Editing a minibinder against a bacterial thioredoxin family protein

Target, a bacterial thioredoxin family protein: MARLTLGDPAPPFDLPAVDGQTRSLEDYEGLPVAVVFSCCHCPYVVAWEDRLNGAARDYEGRAGLVAVNSNAGYLGDSFEDMRERATEKGFVFPFLSDESQDVARAYGAARTPEVFLFDEDHRLAYHGAPDSDYADEEGAEPWLRQALDSVLAGEAPPLAETPPVGCSIKWDA

Starting design, a 70-residue minibinder: QYILSPEAAEELSRIKAEMDAKGREKGDDEPYEIAFKIYMKQVEKRVARGEDPDDALRAEIAYMRILVAQ

A model of the two together, with the target as the first chain:
Amino acid sequence: MARLTLGDPAPPFDLPAVDGQTRSLEDYEGLPVAVVFSCCHCPYVVAWEDRLNGAARDYEGRAGLVAVNSNAGYLGDSFEDMRERATEKGFVFPFLSDESQDVARAYGAARTPEVFLFDEDHRLAYHGAPDSDYADEEGAEPWLRQALDSVLAGEAPPLAETPPVGCSIKWDA
Amino acid sequence: QYILSPEAAEELSRIKAEMDAKGREKGDDEPYEIAFKIYMKQVEKRVARGEDPDDALRAEIAYMRILVAQ
Repeated sequence: MARLTLGDPAPPFDLPAVDGQTRSLEDYEGLPVAVVFSCCHCPYVVAWEDRLNGAARDYEGRAGLVAVNSNAGYLGDSFEDMRERATEKGFVFPFLSDESQDVARAYGAARTPEVFLFDEDHRLAYHGAPDSDYADEEGAEPWLRQALDSVLAGEAPPLAETPPVGCSIKWDA
Repeated sequence: QYILSPEAAEELSRIKAEMDAKGREKGDDEPYEIAFKIYMKQVEKRVARGEDPDDALRAEIAYMRILVAQ
């Protein structure tokens, strides 16, 4: 299985979002973008969801954040479930359905949430968890935000890789 | 700090028992214990924002039921 390494180009995506638009990597031309593998009901996603939404809001116009659900064939992760979750939680980021799981495979994603942040040239700059502690927001090291700030300053993140913590992506055979 | 109705408290006890049973079925309790703590933290956050405790709990129970059904 191919795994992205720092400096690799972002694998493309062209996926339906729950807001009725198709979103692609090209929509973020010239902007850093965090591609976050997610789902509707994974407890780790639930724990980090408000923080991811806050980051999407705080960096609006300077960097993108898109969530990709590769569990769409499983109970609780249908496209309608995704729409309902986005509405309930007020997601300000696009929530994309990767029904074929081709995008997850191309990224080598394995967990939800799993973060892939690309710089303005769409080269991988950060891979890992949203922050150091799903259970303690106030005490957590804000890894994704630190990486976003570094990339926006034209610098390498001080911590470019961290271990993802999350549920396994539910692969079909 | 919040107080649940007797009906909501019974629903909570029931879903906790179902999650514990699912952990035994799968041979690993830890994912379900972690999940329960996360969802109960969401109940606390909802109540702190002004939601009615019973409504906050039932919203999170709905997600726990999806987890158990998987």

The site was a largely hydrophobic helical patch on the target, formed by P43, Y44, V46 and A47. It was bordered by the loop residues H41, L75 and Y134 and the charged side chains of D50, R85 and E88. The binder laid its second helix across the patch, while its third helix and C-terminus reached toward target H41 and L75. All structures and outcomes described here were computed, and none was measured at the bench.

1. The first mutant changed R to Q at position 46, in the binder's second helix, where the arginine formed a salt bridge with target E88. Our calculations indicated that the edit strongly disfavored complex formation, so the starting design was kept. The mutant could not be placed reliably on the target. Glutamine is shorter and uncharged, and probably could not replace the attraction to that carboxylate.

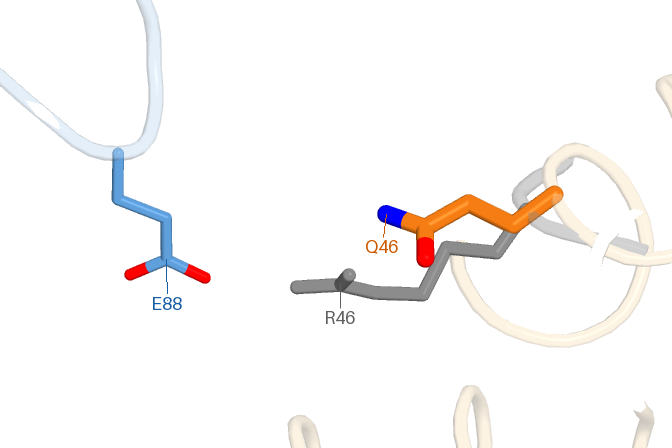
R to Q at binder position 46 beside target E88, overlaid on the earlier pose, with the old side chain gray, the new one orange and the target blue. Here and below, any dashes link polar atoms that lie close in one sampled model; the description keeps to bonds found in a majority of the models.

2. This mutant combined I to T at position 34 with A to I at position 35, both in the second helix. Binder I34 had rested against target Y44 and Y134, and A35 against target P43. The mutant was predicted to bind worse and was dropped. T34 kept Y134 but lost Y44, while I35 still met P43. Elsewhere, binder Q42 gained a hydrogen bond to target K89, and binder E60 came near the like-charged target E88. Lost hydrophobic contact or added bulk could have been responsible, but the edits were not separated.

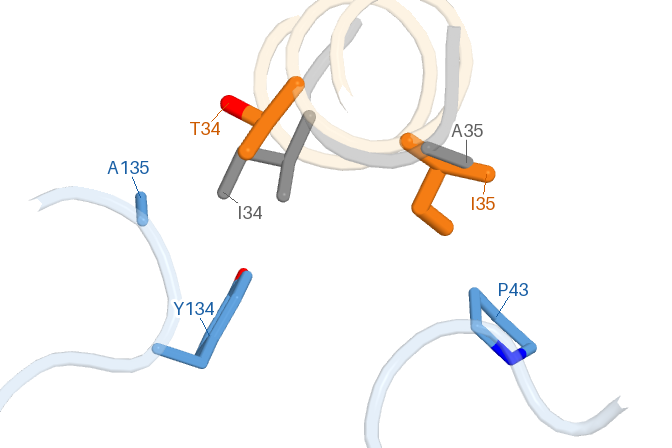
I to T at position 34 and A to I at position 35, with target P43, Y134 and A135 and the old binder overlaid on the new pose.

3. Next came Y to W at position 39. This second-helix tyrosine hydrogen-bonded to the backbone of target H41 and lay against target P43 and V46. The modelled interaction was weakened, and tyrosine stayed. Tryptophan retained only the P43 contact. It has no hydroxyl, and its larger ring apparently could not reproduce the tyrosine's fit.

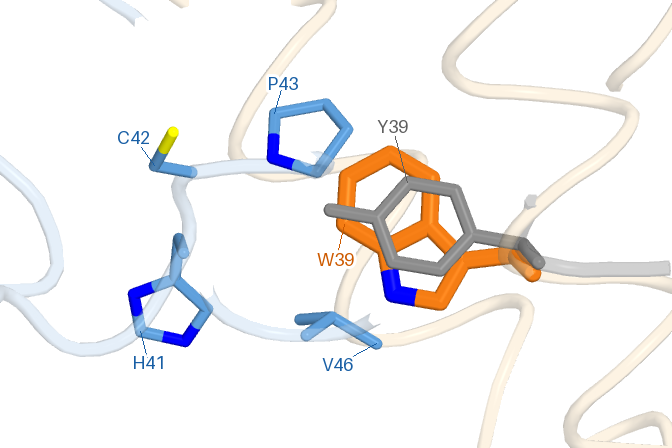
Y to W at position 39, with target H41, C42, P43 and V46.

4. The edit Y to L at position 39 replaced the same link to target H41, P43 and V46 with an aliphatic side chain. Our model estimated that it diminished binding, and it was not kept. No dependable pose emerged. Taken with the tryptophan result, this suggested that hydrophobicity alone was insufficient, and that the tyrosine's shape or hydroxyl mattered.

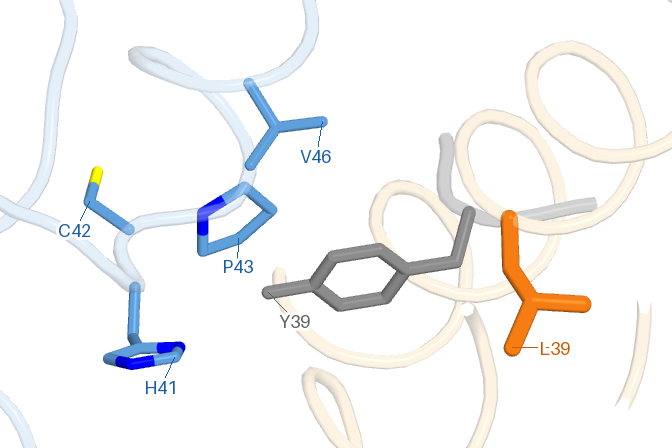
Y to L at position 39, with target H41, C42, P43 and V46.

5. This mutant changed A to M at position 35, where the alanine's methyl group touched target P43. The interface was computed to bind worse, so alanine remained. The placement was too uncertain to assign contacts. A plausible reading was that the helix approached the proline too closely to leave room for a long side chain.

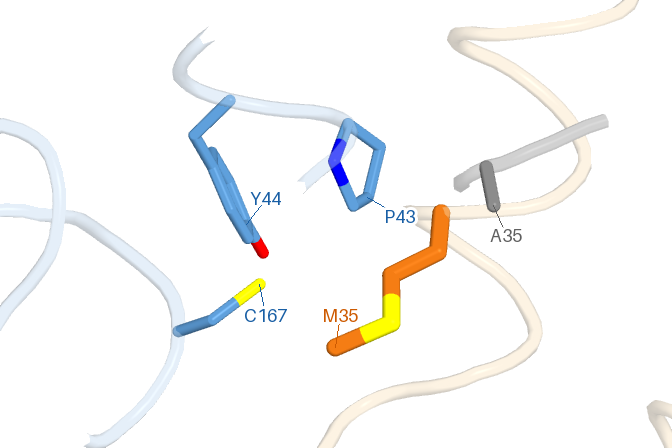
A to M at position 35, with target P43, Y44 and C167.

6. In the third helix, L to F at position 67 altered a residue that had no consistent contact with the target. With this edit, the binder was expected to bind better, and the mutant became the best design so far. F67 reached target P43, and binder Q70 gained a backbone hydrogen bond to target Y74. The larger ring probably spanned a gap that leucine left open in this pose, and aromatic rings generally sit well against proline.

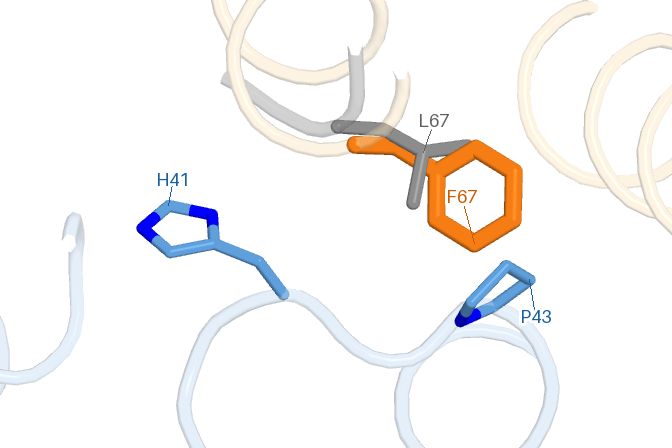
L to F at position 67, with target H41 and P43.

7. With F67 carried forward, A to V at position 35 enlarged the residue facing target P43. Our calculations indicated that this strongly disfavored complex formation, and the edit was discarded. There was no trustworthy pose to inspect. Valine branches close to the backbone and suits helices less well than alanine, so crowding and a less stable helix were both possible causes.

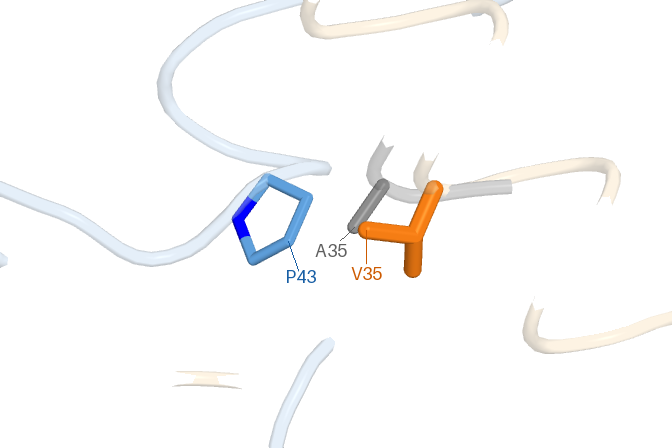
A to V at position 35, with target P43.

8. The edit I to G at position 66 removed a third-helix side chain that leaned on target H41. The mutant was predicted to bind worse, and isoleucine was retained. Glycine only grazed H41, and binder Q70 lost its hydrogen bonds to target Y74 and the L75 backbone. The isoleucine probably both covered the histidine and steadied the end of the helix, which a flexible glycine could not do.

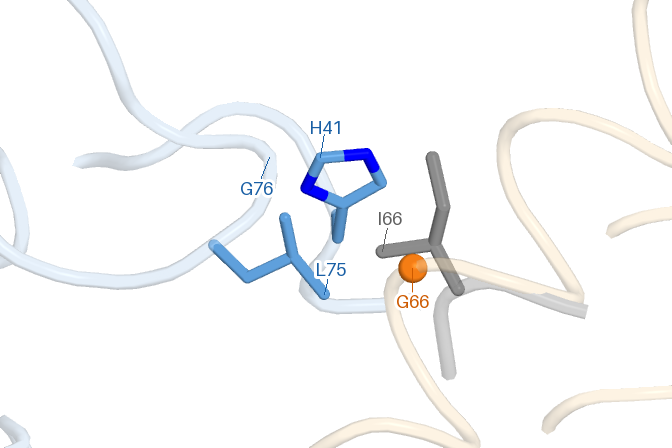
I to G at position 66, with target H41, L75 and G76.

9. Also in the third helix came Y to E at position 63. The tyrosine had contacted target H41 and hydrogen-bonded to target R85 and E88. The computed interaction was greatly weakened, and the edit was dropped. No reliable arrangement of the complex was found. Although glutamate might have paired with R85, it would also have brought negative charge near E88 and removed the ring against H41, and those costs may have dominated.

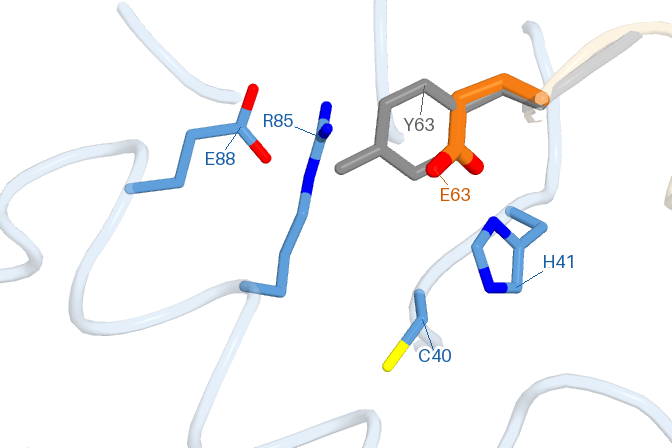
Y to E at position 63, overlaid on the earlier pose, with target C40, H41, R85 and E88.

10. The edit I to V at position 34 trimmed the side chain lying against target Y44 and Y134. Our model estimated that binding was essentially unchanged, and the best design so far kept isoleucine. Valine still touched both tyrosines, which suggested that a slightly smaller hydrophobic group was enough here.

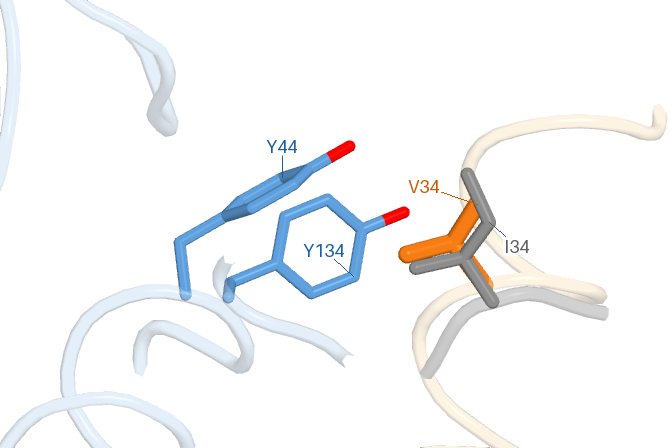
I to V at position 34, with target Y44 and Y134.

11. This mutant paired Y to T at position 39 with I to D at position 66. Binder Y39 had engaged the target's H41 backbone, P43 and V46, while I66 had rested on H41. The interface was predicted to bind far worse, and neither edit was kept. The binder's position could not be established. Threonine was probably too short to stand in for tyrosine, and aspartate put a charge where a nonpolar contact had been, but their shares of the loss were unknown.

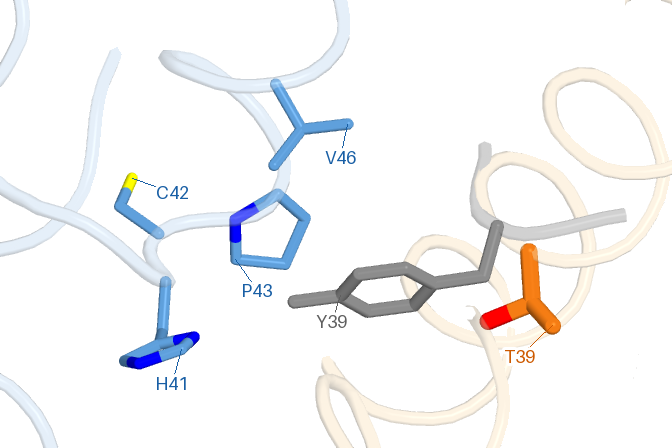
Y to T at position 39, overlaid on the earlier pose, with target H41, C42, P43 and V46.

12. In the second helix, I to N at position 38 came with K to H at position 45. Binder I38 had nestled among target P43, V46, A47 and Y134, and K45 had formed a salt bridge with target D50. With both edits, the binder was expected to bind far worse, and they were discarded. No convincing pose remained. A polar amide would suit the hydrophobic patch poorly, and a short, mostly neutral histidine would be a weak partner for D50, so either or both could have been at fault.

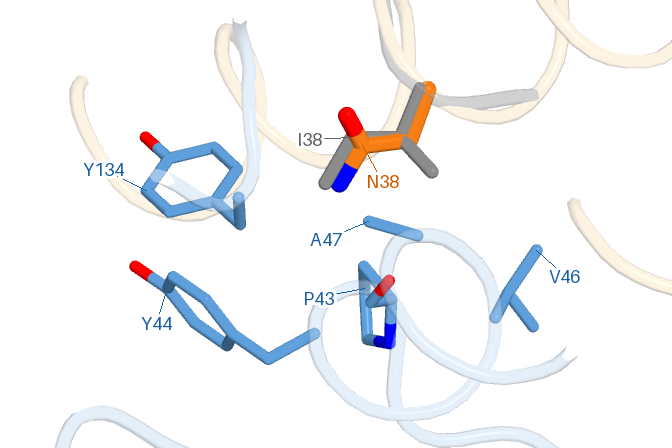
I to N at position 38, overlaid on the earlier pose, with target P43, Y44, V46, A47 and Y134.

13. The edit A to S at position 35 added a hydroxyl to the methyl group touching target P43. Our calculations indicated that it disfavored complex formation, and alanine stayed. Serine still contacted P43, but binder Q70 lost its backbone hydrogen bond to target Y74, a distant change with no obvious explanation. With methionine and valine, this pointed to a preference for a small, nonpolar, helix-forming residue, although the penalties did not simply follow size.

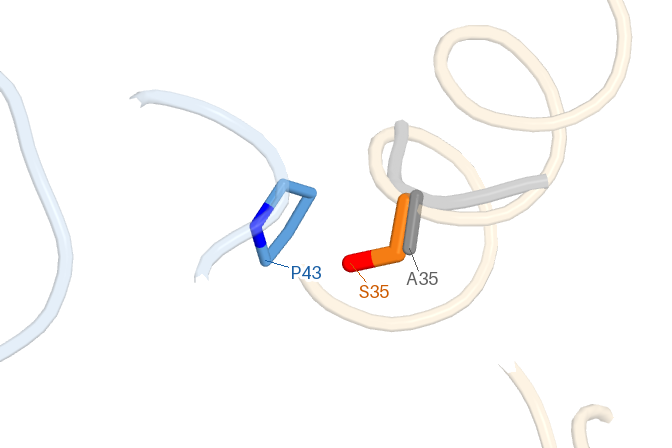
A to S at position 35, with target P43.

14. Next was Y to Q at position 63, replacing the tyrosine that touched target H41 and hydrogen-bonded to target R85 and E88. The mutant was predicted to bind better and became the best design so far, now carrying Q63 and F67. Glutamine stayed against H41 and hydrogen-bonded both to it and to the backbone of target C40. Binder R49 also gained a salt bridge with target D50, though it approached the positive target K89. Unlike glutamate, the neutral amide can both donate and accept hydrogen bonds, which probably suited this loop without repelling E88.

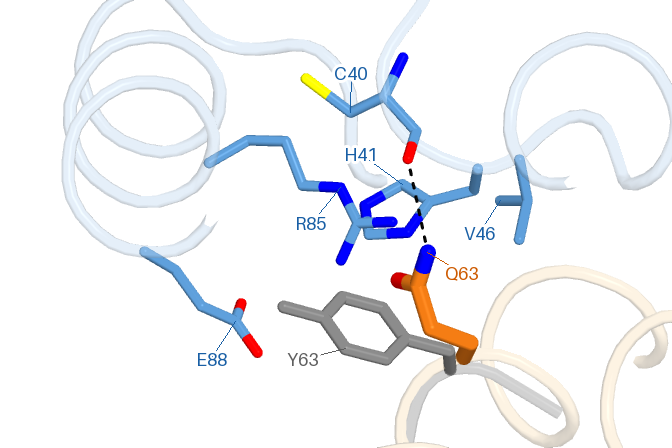
Y to Q at position 63, with target C40, H41, V46, R85 and E88.

15. This mutant joined A to Q at position 35 with Q to M at position 63. The alanine had touched target P43, and the glutamine had hydrogen-bonded to target C40 and H41. The modelled interaction was greatly weakened, and both edits were dropped. The pose was too uncertain to interpret. Crowding at position 35 would fit the earlier mutants, and methionine lacks the amide used at position 63, but neither cause was isolated.

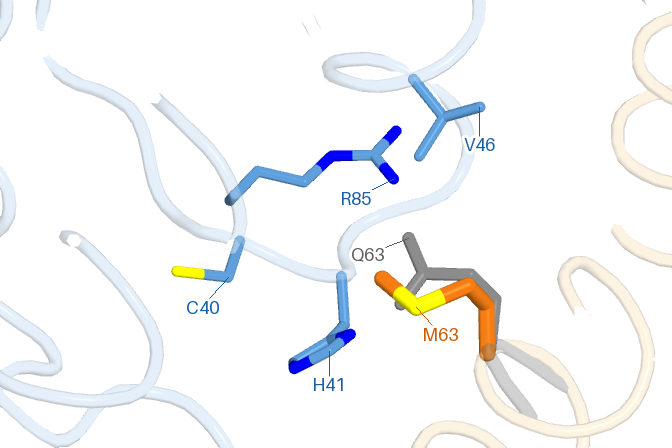
Q to M at position 63, overlaid on the earlier pose, with target C40, H41, V46 and R85.

16. Here Q to L at position 42, in the second helix, accompanied Q to M at position 63. Binder Q42 had lain against target V46, while Q63 bonded to target C40 and H41. Our model estimated that the pair sharply diminished binding, and it was not kept. L42 still touched V46 and M63 still touched H41, but the hydrogen bonds from position 63 vanished and binder Y39 lost contact with V46. The missing polar bonds were a likely cause, though leucine may have contributed.

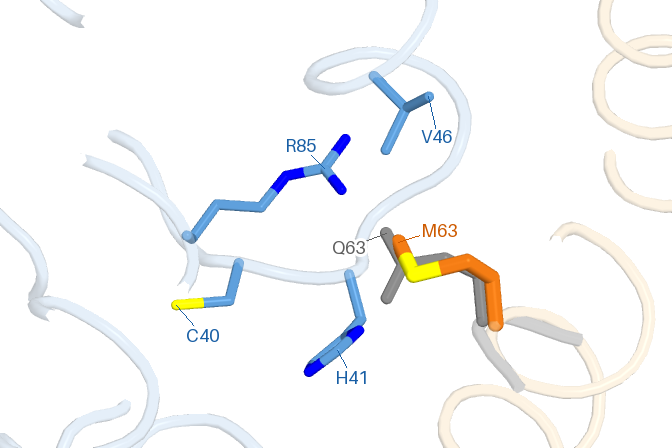
Q to M at position 63, with target C40, H41, V46 and R85.

17. The edit D to L at position 20 fell in the first helix, where the aspartate made no lasting contact with the target. The interface was computed to bind about as well, and the best design so far was unchanged. Leucine did not engage the target either. The salt bridge from binder R49 to target D50 disappeared, suggesting that it had contributed little.

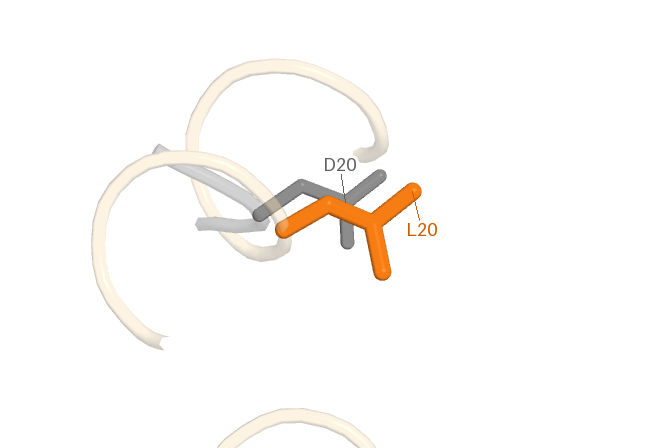
D to L at position 20, with no target residue near enough to be drawn.

18. This mutant combined D to L at position 20, away from the interface, with F to L at position 67, where the ring had rested on target P43. With both edits, the binder was expected to bind far better, and both were kept. The pose shifted, and L67 now touched target H41 and P43, while L20 remained out of contact. Binder E30 settled against target Y134 and A135 and hydrogen-bonded to Y134. Binder I34 left target Y44, and I38 left target P43 and A47. Since L20 alone had been neutral, restoring L67 made the difference in this background, although whether it needed L20 was untested. Phenylalanine had helped alongside binder Y63, so the preferred size at position 67 probably depended on its neighbors and the pose.

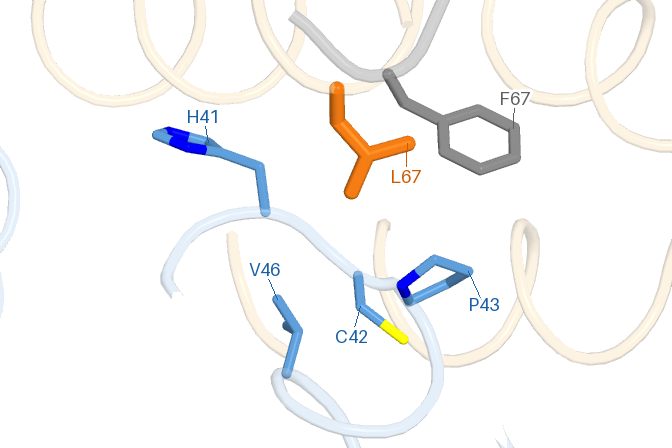
F to L at position 67, with target H41, C42, P43 and V46.

That last mutant was the best design overall, with a confidently modelled interface and far better predicted binding than the start. It differed from the start only by D to L at position 20 and Y to Q at position 63.

Final design: QYILSPEAAEELSRIKAEMLAKGREKGDDEPYEIAFKIYMKQVEKRVARGEDPDDALRAEIAQMRILVAQ

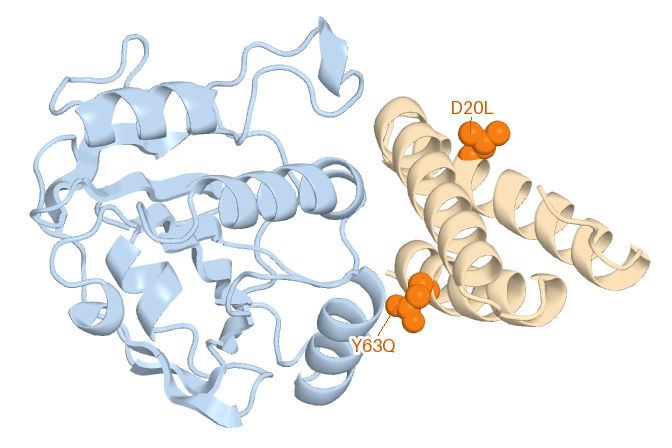
The final complex, with the target pale blue, the binder pale orange and the side chains that differ from the start as orange spheres.

For this target, the predictions favored a closely fitted hydrophobic face over its P43, V46, A47 and Y134. On the binder's second helix, that meant isoleucine or valine at 34, alanine at 35, tyrosine at 39 and probably a nonpolar residue such as isoleucine at 38. Y39 touched only target V46 in the final pose, so its earlier hydrogen bond may not be essential. On the third helix, they favored glutamine at 63 to hydrogen-bond with target H41, isoleucine at 66 against target H41 and L75, and a hydrophobic residue at 67, with leucine preferred in the final setting.

Around that core, the favored design paired binder K45 with target D50, and binder R46 and R49 with target E88. Hydrogen bonds ran from binder Q42 to target E88 and K89, from E30 to target Y134, and from Q70 to the target's L75 backbone. The predictions argued against neutralizing R46, adding bulk or polarity at 35, replacing Y39, stripping the side chain from 66 or placing an acid at 63.